# Side-chain changes in a nanobody designed against muconolactone Delta-isomerase

Target, bacterial muconolactone Delta-isomerase: MSALHEFLVNIEIHWPRDLGDETIRRLSVDERAMAAELGAAGRLVRMWRVPGRRENWGLWRARDATELHETLSTLPVWPYMRVTVHPLAEHPVDPERQSERAGNRESRA

Starting nanobody, numbered sequentially along the chain: QVQLVESGGGLVQAEGSLRLSCLVSGDFSGIDRAGWYRQAPGKQREFVARISWNGSALYADSVRGRFTISKDNSKKTLYLQMGSLQPEDTAVYYCRLWRELSYWGQGTQVTVSS

The two are predicted to dock like this:
């Protein structure tokens, strides 16, 4: 139906010093809930924490850059995010695509 | 202060349809998003669908194509049109509204018989 495209997204969180701990806690709870919604909807595929930083990388899916932007702007922590977006295109020699066509076998541990 | 009242649940045969309604009383302005969750016996509450302030909708993979979320701002009502219902959709369905705080309704039971 609608094609989804993939985007590799880096998010840094920058809390203002005057933002209270209770507000940060509430935003964090809301953020986790929203991430779960996006995961259940197939839009947030994976996330990784950058050790030692308030920063993550995520693999996101959206119909286009406009939809991706709208989705990111709905995140509870949006006002405190610094975001970098890397649109990704299919690569003809992507091992995952070749593995899917050849059938797959879990040969790695 | 906001109150959410769900209605429209009930017993329906497999492949049937139901429309759930959620009436919002109180301040409807400034709503970030509104949506539906469900909880089947013995399971965790799970996301079903939501609609954002700009009208765009998001659906869990398990219901995409079968359910449609919508809202009517003049009636302050959120809807979930459920089609092609299966026994696995049996659950208590909760309306949720999100602003600075999140608000939950008391739930409406949907039972889908085989």
């Amino acid at each position: 139906m609608s094609a989804l495209h993939e985007f590799l997204v880096n998010i840094e969180i920058h809390w203002p010093r005057d933002l209270g701990d209770e507000t940060i806690r509430r935003l964090s709870v809301d953020e986790r809930a929203m991430a779960a919604e996006l995961g259940a909807a197939g839009r947030l595929v994976r996330m990784w924490r950058v050790p030692g930083r308030r920063e993550n990388w995520g693999l996101w899916r959206a119909r286009d850059a406009t939809e991706l932007h709208e989705t990111l702007s709905t995140l509870p922590v949006w006002p405190y995010m610094r975001v970098t977006v890397h649109p990704l295109a299919e690569h003809p020699v992507d091992p995952e695509r070749q593995s899917e066509r050849a059938g797959n076998r879990e040969s790695r541990a | 202060q906001v109150q959410l009242v769900e209605s429209g649940g009930g017993l329906v045969q497999a492949e049937g349809s139901l429309r759930l309604s959620c009436l919002v009383s109180g301040d409807f302005s400034g709503i970030d998003r509104a949506g539906w969750y469900r909880q089947a016996p013995g399971k965790q509450r799970e996301f079903v669908a939501r609609i954002s302030w700009n009208g765009s909708a998001l659906y869990a993979d398990s219901v995409r194509g079968r359910f449609t979320i919508s809202k009517d701002n003049s009636k302050k009502t959120l809807y979930l049109q459920m089609g092609s219902l299966q026994p696995e959709d049996t659950a208590v369905y909760y309306c949720r509204l999100w602003r600075e705080l999140s608000y939950w309704g008391q739930g409406t039971q949907v039972t889908v018989s085989s």

All structures and binding effects here are model predictions, and experiments might show something different.

## D32N + W98F + L101D

Combining D32N in CDR1 with W98F + L101D in CDR3 gives a predicted gain over the starting design, which cannot be placed reliably on the target. F98 now grazes target E37, D101 grazes target R26, and N32 has no consistent partner. These faint contacts do not explain the gain. The variant becomes the current lead.

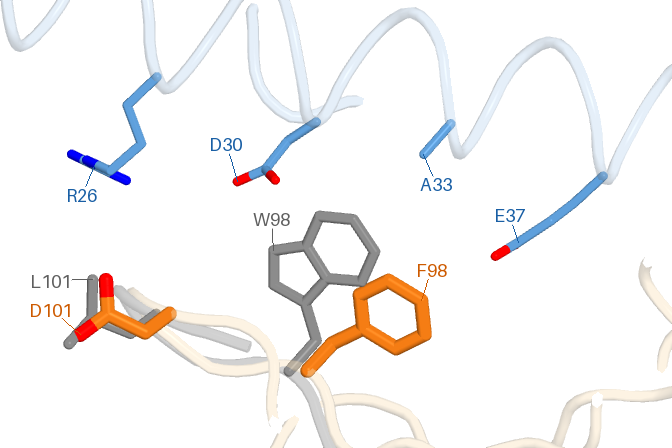
W98F + L101D near target R26, D30, A33 and E37, with old side chains in gray, new ones in orange and target residues in blue. The close-ups each come from a single predicted structure, whose polar contacts are dashed; the text follows the consensus of the predictions, so the two can differ.

## L58V + F98Y

Predicted affinity decreases with L58V + F98Y. In the current lead, CDR2 residue L58 rests against target L38 and A41, while F98 only brushes target E37. The variant has no dependable binding position. The shorter valine may fail to reach the nonpolar patch, although tyrosine's added hydroxyl could also contribute.

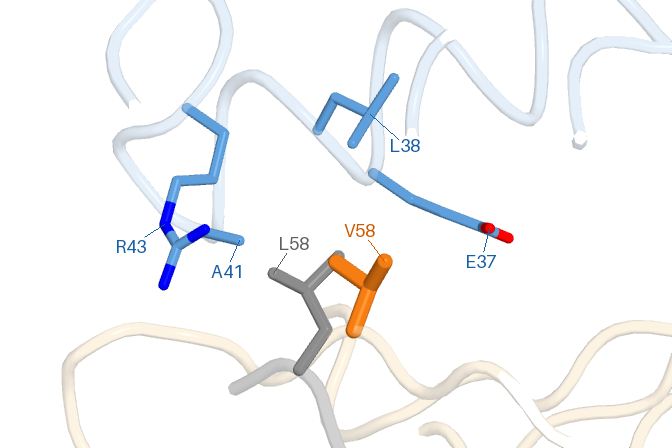
L58V near target E37, L38, A41 and R43.

## L58V + Y59Q + F98L

L58V + Y59Q + F98L produces a large predicted loss, and the model no longer settles on a complex. Y59 and F98 lie at the fringe of the current lead's interface, with Y59 skimming target A40 and A41. L58 has the more substantial contact, so its shortening is again a plausible cause, though not an isolated one.

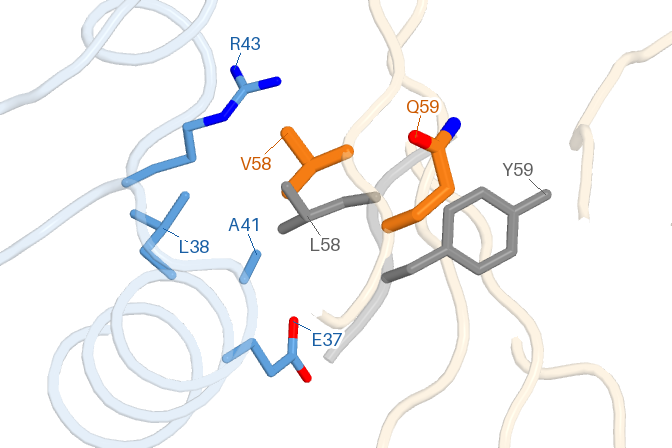
L58V + Y59Q near target E37, L38, A41 and R43.

## R50F + Y59M

With R50F + Y59M, both in CDR2, predicted affinity decreases sharply. R50 forms a salt bridge with target E37 in the current lead, whereas phenylalanine offers that carboxylate neither a charge nor a hydrogen-bond donor. This may be why the variant's placement is uncertain, but Y59M cannot be excluded.

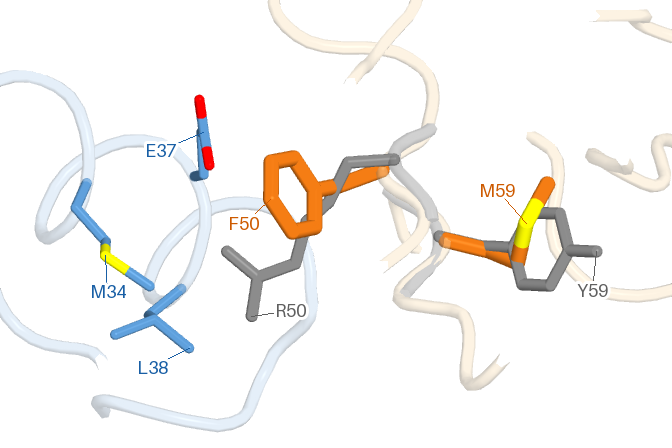
R50F + Y59M near target M34, E37 and L38, with the variant overlaid on the earlier design's pose.

## A34I + R50W

A34I + R50W brings a large predicted gain. In place of arginine's salt bridge, W50 hydrogen-bonds to target E37 and lies against both that residue and target M34. Unlike phenylalanine, tryptophan pairs an aromatic surface with an NH donor, which appears to suit this partly nonpolar, partly acidic site. Binder N32 also gains a hydrogen bond to the backbone of target T74.

Binder position 34, in CDR1, makes no stable target contact before or after, though isoleucine could help indirectly. Both changes are carried into the current lead.

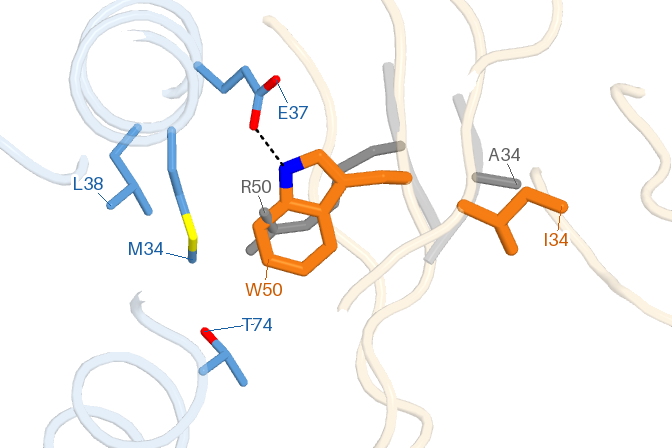
A34I + R50W near target M34, E37, L38 and T74.

## N54Y + L58W

A large predicted loss follows N54Y + L58W in CDR2. In the current lead, N54 lightly contacts target E70, S73 and T74, and L58 meets target L38 and A41. Both replacements are bulky aromatics and may crowd these surfaces, but the complex is too poorly defined to confirm this.

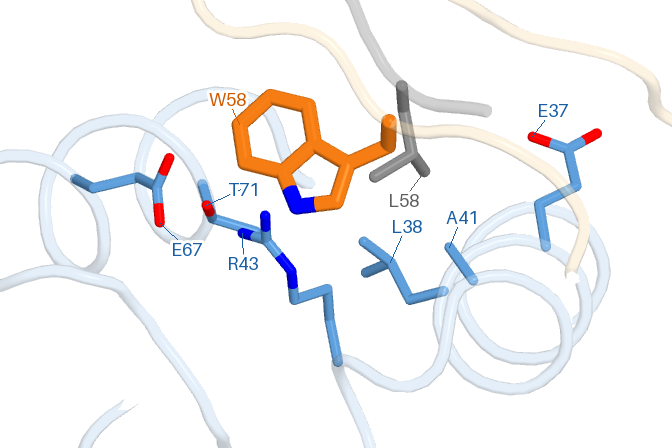
L58W near target E37, L38, A41, R43, E67 and T71.

## R33Y + N54K

Predicted affinity decreases markedly for R33Y + N54K, and no reliable complex emerges. CDR1 residue R33 forms salt bridges with target D30 and E37 while lying against target M34. Uncharged tyrosine cannot supply that pairing, a likelier cost than altering the light contacts of N54.

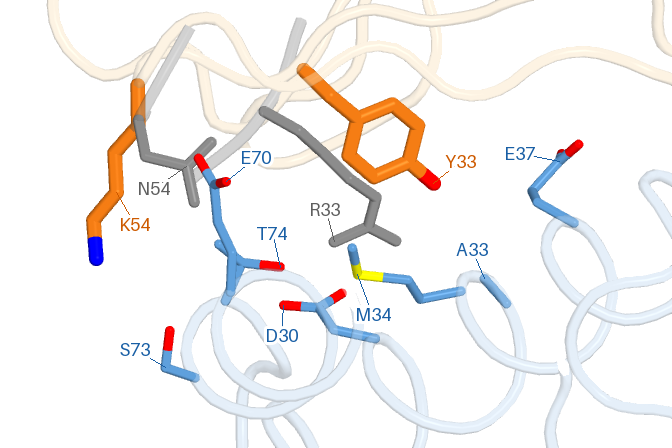
R33Y + N54K near target D30, A33, M34, E37, E70, S73 and T74.

## N32P + N54R + R99D

The N32P + N54R + R99D variant shows a large predicted loss. Its position on the target is unresolved, and several causes are possible. Proline replaces the residue that hydrogen-bonds to the backbone of target T74 and may distort CDR1. Arginine adds bulk at binder position 54, and R99D puts a negative charge where CDR3 brushes the acidic target D30.

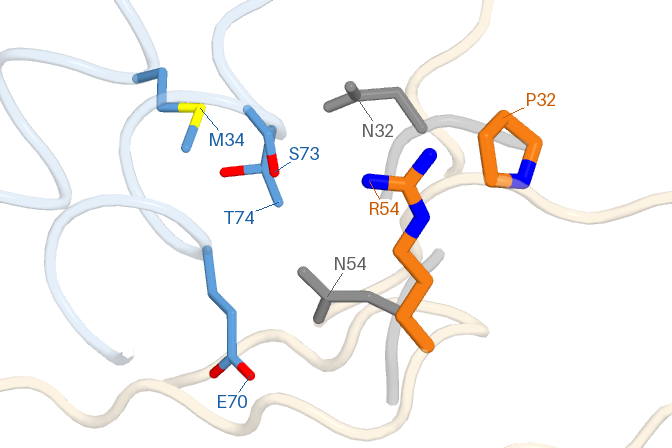
N32P + N54R near target M34, E70, S73 and T74, with the variant overlaid on the earlier design's pose.

## S56R + A57L

Predicted affinity increases with S56R + A57L in CDR2. Neither original residue contacts the target consistently, and L57 does not either. R56, however, extends along target E67 and E70 and forms salt bridges with them. Its length and charge plausibly bring this acidic patch into the interface, although the pair is not separated. This variant takes over as the current lead.

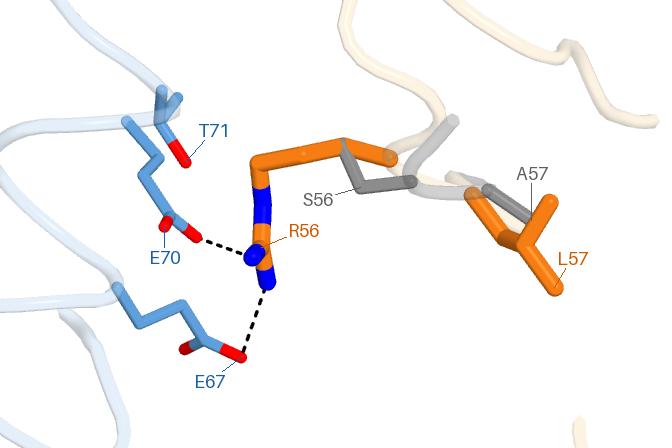
S56R + A57L near target E67, E70 and T71.

## N32T + W50R + R99K

N32T + W50R + R99K leaves predicted affinity essentially unchanged. R50 restores the salt bridge with target E37 but gives up tryptophan's contact with target M34. T32 lacks the hydrogen bond to target T74, and K99 no longer brushes target D30.

Elsewhere, CDR2 loses contacts with target E67, E70 and T74, while binder F47 and A60 meet target A40 and binder R33 lies closer against target E37. These shifts may offset one another. The current lead is retained.

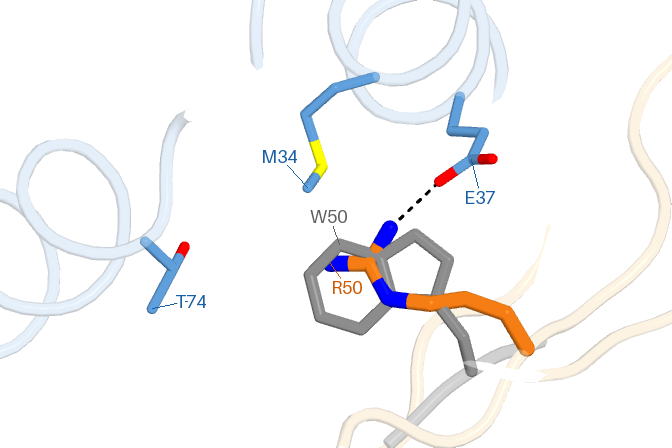
W50R near target M34, E37 and T74.

## N54K + F98A

Neither a predicted gain nor a loss results from N54K + F98A. In the current lead, N54 hydrogen-bonds to target S73 and the backbone of target E70, whereas K54 simply lies against E70. A98 keeps only a trace of phenylalanine's contact with target D30.

Binder S52 and L58 lose contact with target T74 and E37, respectively. New salt bridges from binder R96 to target D30 and E37 may compensate, as may separation of binder R64 from the like-charged target R43. The changes are not adopted, but lysine's tolerance here points toward R33Y as the cause of the earlier R33Y + N54K loss.

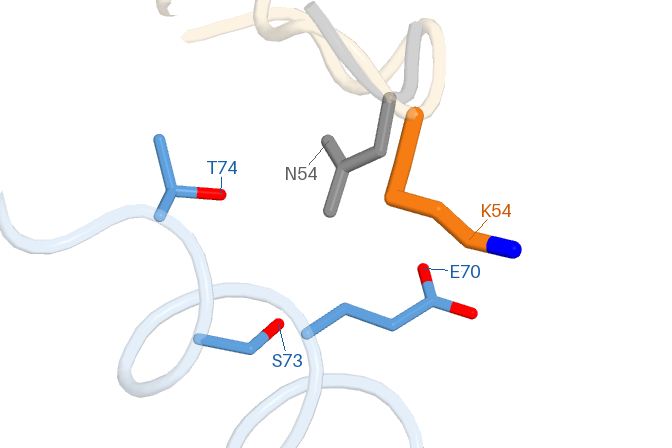
N54K near target E70, S73 and T74.

## S52H + R56W + L58N

S52H + R56W + L58N causes a large predicted loss and leaves the binding position undetermined. Histidine enlarges the small residue lying against target T74, and tryptophan removes the salt bridges to target E67 and E70. Polar asparagine replaces the leucine that covers target E37, L38 and A41. Any of these CDR2 changes could be responsible.

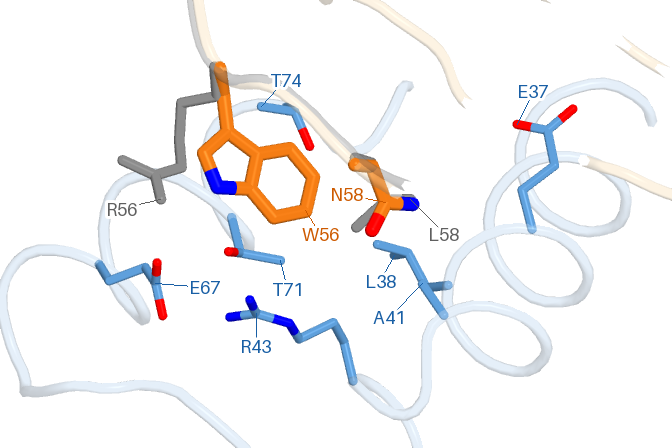
R56W + L58N near target E37, L38, A41, R43, E67, T71 and T74.

## R33G + R56Y

For R33G + R56Y, predicted affinity decreases steeply. The variant removes the arginines that pair with target D30 and E37 on one side and target E67 and E70 on the other, and it cannot be positioned reliably. Losing both charged anchors is a reasonable explanation, though their shares are unknown.

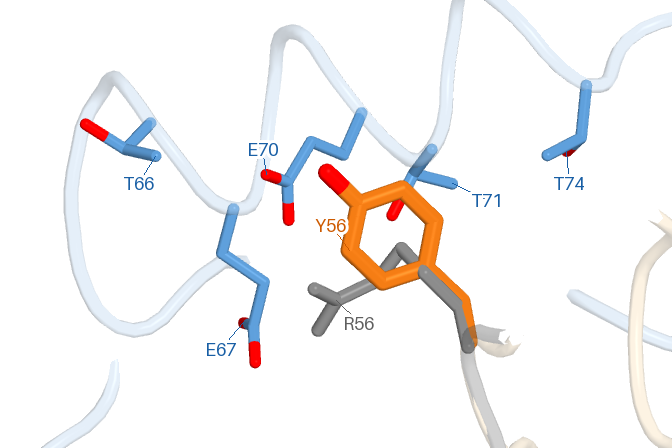
R56Y near target T66, E67, E70, T71 and T74, with the variant overlaid on the earlier design's pose.

## S52G + R56M + E100Q

Predicted affinity holds about level with S52G + R56M + E100Q. M56 gives up the salt bridges but lies against target E70 and T71. G52 loses serine's contact with target T74, while binder W53 gains a hydrogen bond to the backbone of target S73. In CDR3, Q100 grazes target R26 just as E100 does. Charge at binder position 56 thus seems dispensable when other contacts replace it. The current lead stands.

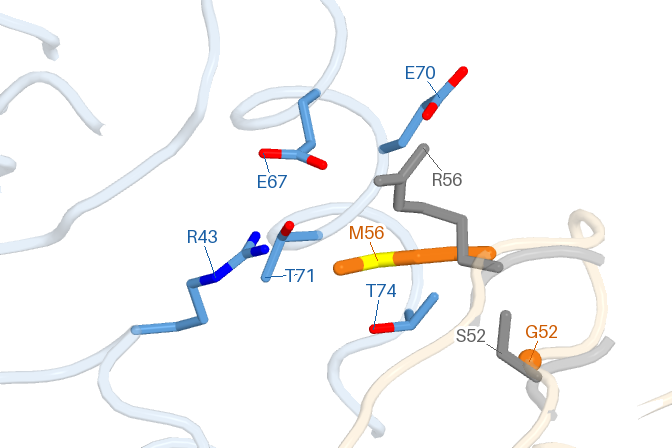
S52G + R56M near target R43, E67, E70, T71 and T74.

## R56N + F98E

The outcome of R56N + F98E is a large predicted loss. The short N56 only skims target E70 and T71, and E98 places a carboxylate beside that of target D30. Binder R33 loses its salt bridge to D30, N32 its hydrogen bond to target T74, and W50 its close fit against target E37. Charge repulsion and reduced reach may both contribute, outweighing a new salt bridge between binder R96 and target E37.

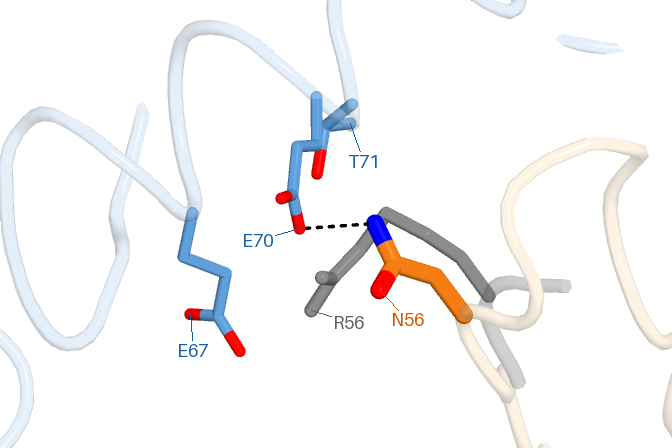
R56N near target E67, E70 and T71.

## W50L + N54Y + Y59F

Predicted affinity decreases substantially with W50L + N54Y + Y59F. L50 still meets target E37 but neither hydrogen-bonds to it nor contacts target M34. Y54 rests on target T74, giving up asparagine's hydrogen bonds to target E70 and S73, and binder N32 loses its bond to T74. F59 grazes target A41 as before, so the missing hydrogen bonds are the more likely cause.

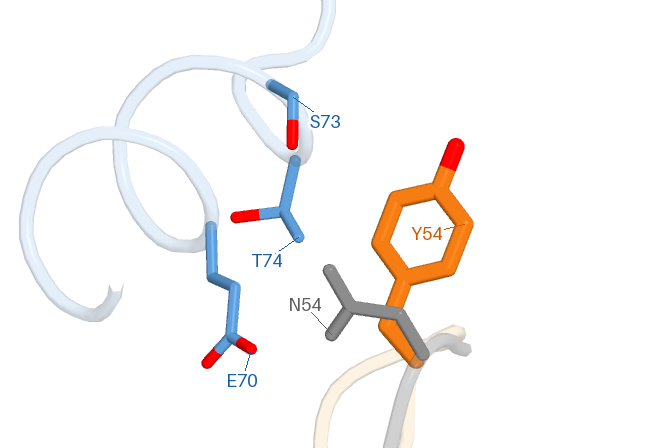
N54Y near target E70, S73 and T74.

## R56L + Y59N

R56L + Y59N makes no appreciable difference to predicted affinity. L56 trades the salt bridges for close contact with target E67 and T71, and N59 retains the marginal contact with target A41. As with methionine, an aliphatic side chain appears able to substitute for R56. The current lead is kept.

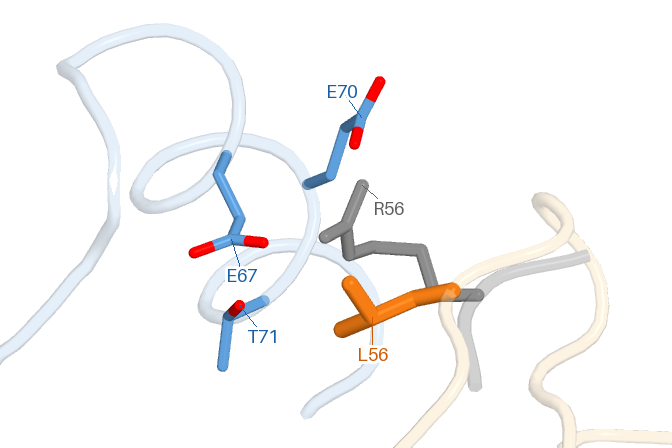
R56L near target E67, E70 and T71.

## Final design

The best design overall is the S56R + A57L variant, which carries D32N + A34I + R50W + S56R + A57L + W98F + L101D. It shows a large predicted gain over the start, with an interface modelled at moderate confidence.

Final nanobody: QVQLVESGGGLVQAEGSLRLSCLVSGDFSGINRIGWYRQAPGKQREFVAWISWNGRLLYADSVRGRFTISKDNSKKTLYLQMGSLQPEDTAVYYCRLFREDSYWGQGTQVTVSS

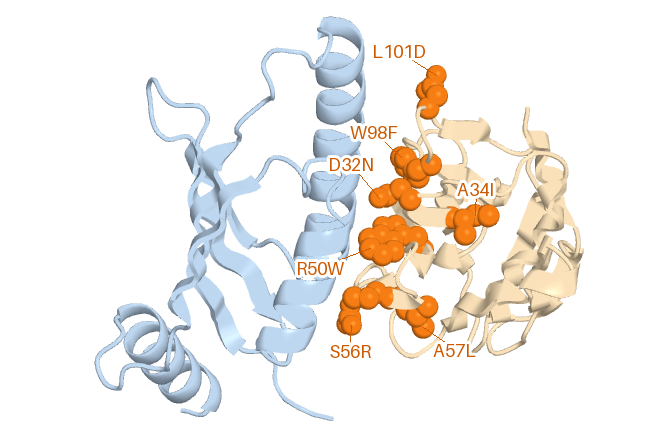
The whole final complex, with the target in pale blue, the binder in pale orange and side chains that differ from the start as orange spheres.

## What the predictions favor

The predictions favor a binder that meets the target's acidic helical surface with positive charges and hydrogen-bond donors while covering its nonpolar patches. Because every variant combines changes, the preferences at single positions are inferences.

Target E37 is central. It pairs with binder R33, which also reaches target D30, and contacts binder W50 and framework residues Y37 and F47. Position 50 appears to need a donor, either tryptophan or arginine, with tryptophan also covering target M34. Leucine at binder position 58 suits target L38 and A41, and every variant replacing it shows a predicted loss. Nearby, framework D61 and R64 hydrogen-bond to the backbone of target A40 and A41, respectively.

Toward target E67, E70 and T71, binder position 56 suits arginine, methionine or leucine. N32, S52 and N54 engage the stretch from target E70 to T74, although threonine, glycine and lysine, respectively, are tolerated in the combinations tried.

The predictions argue against removing R33 or L58, placing phenylalanine or leucine at position 50, and introducing proline at position 32. They also disfavor aromatic rings at positions 52, 54 and 56, asparagine at 56, and acidic residues at 98 or 99, next to target D30.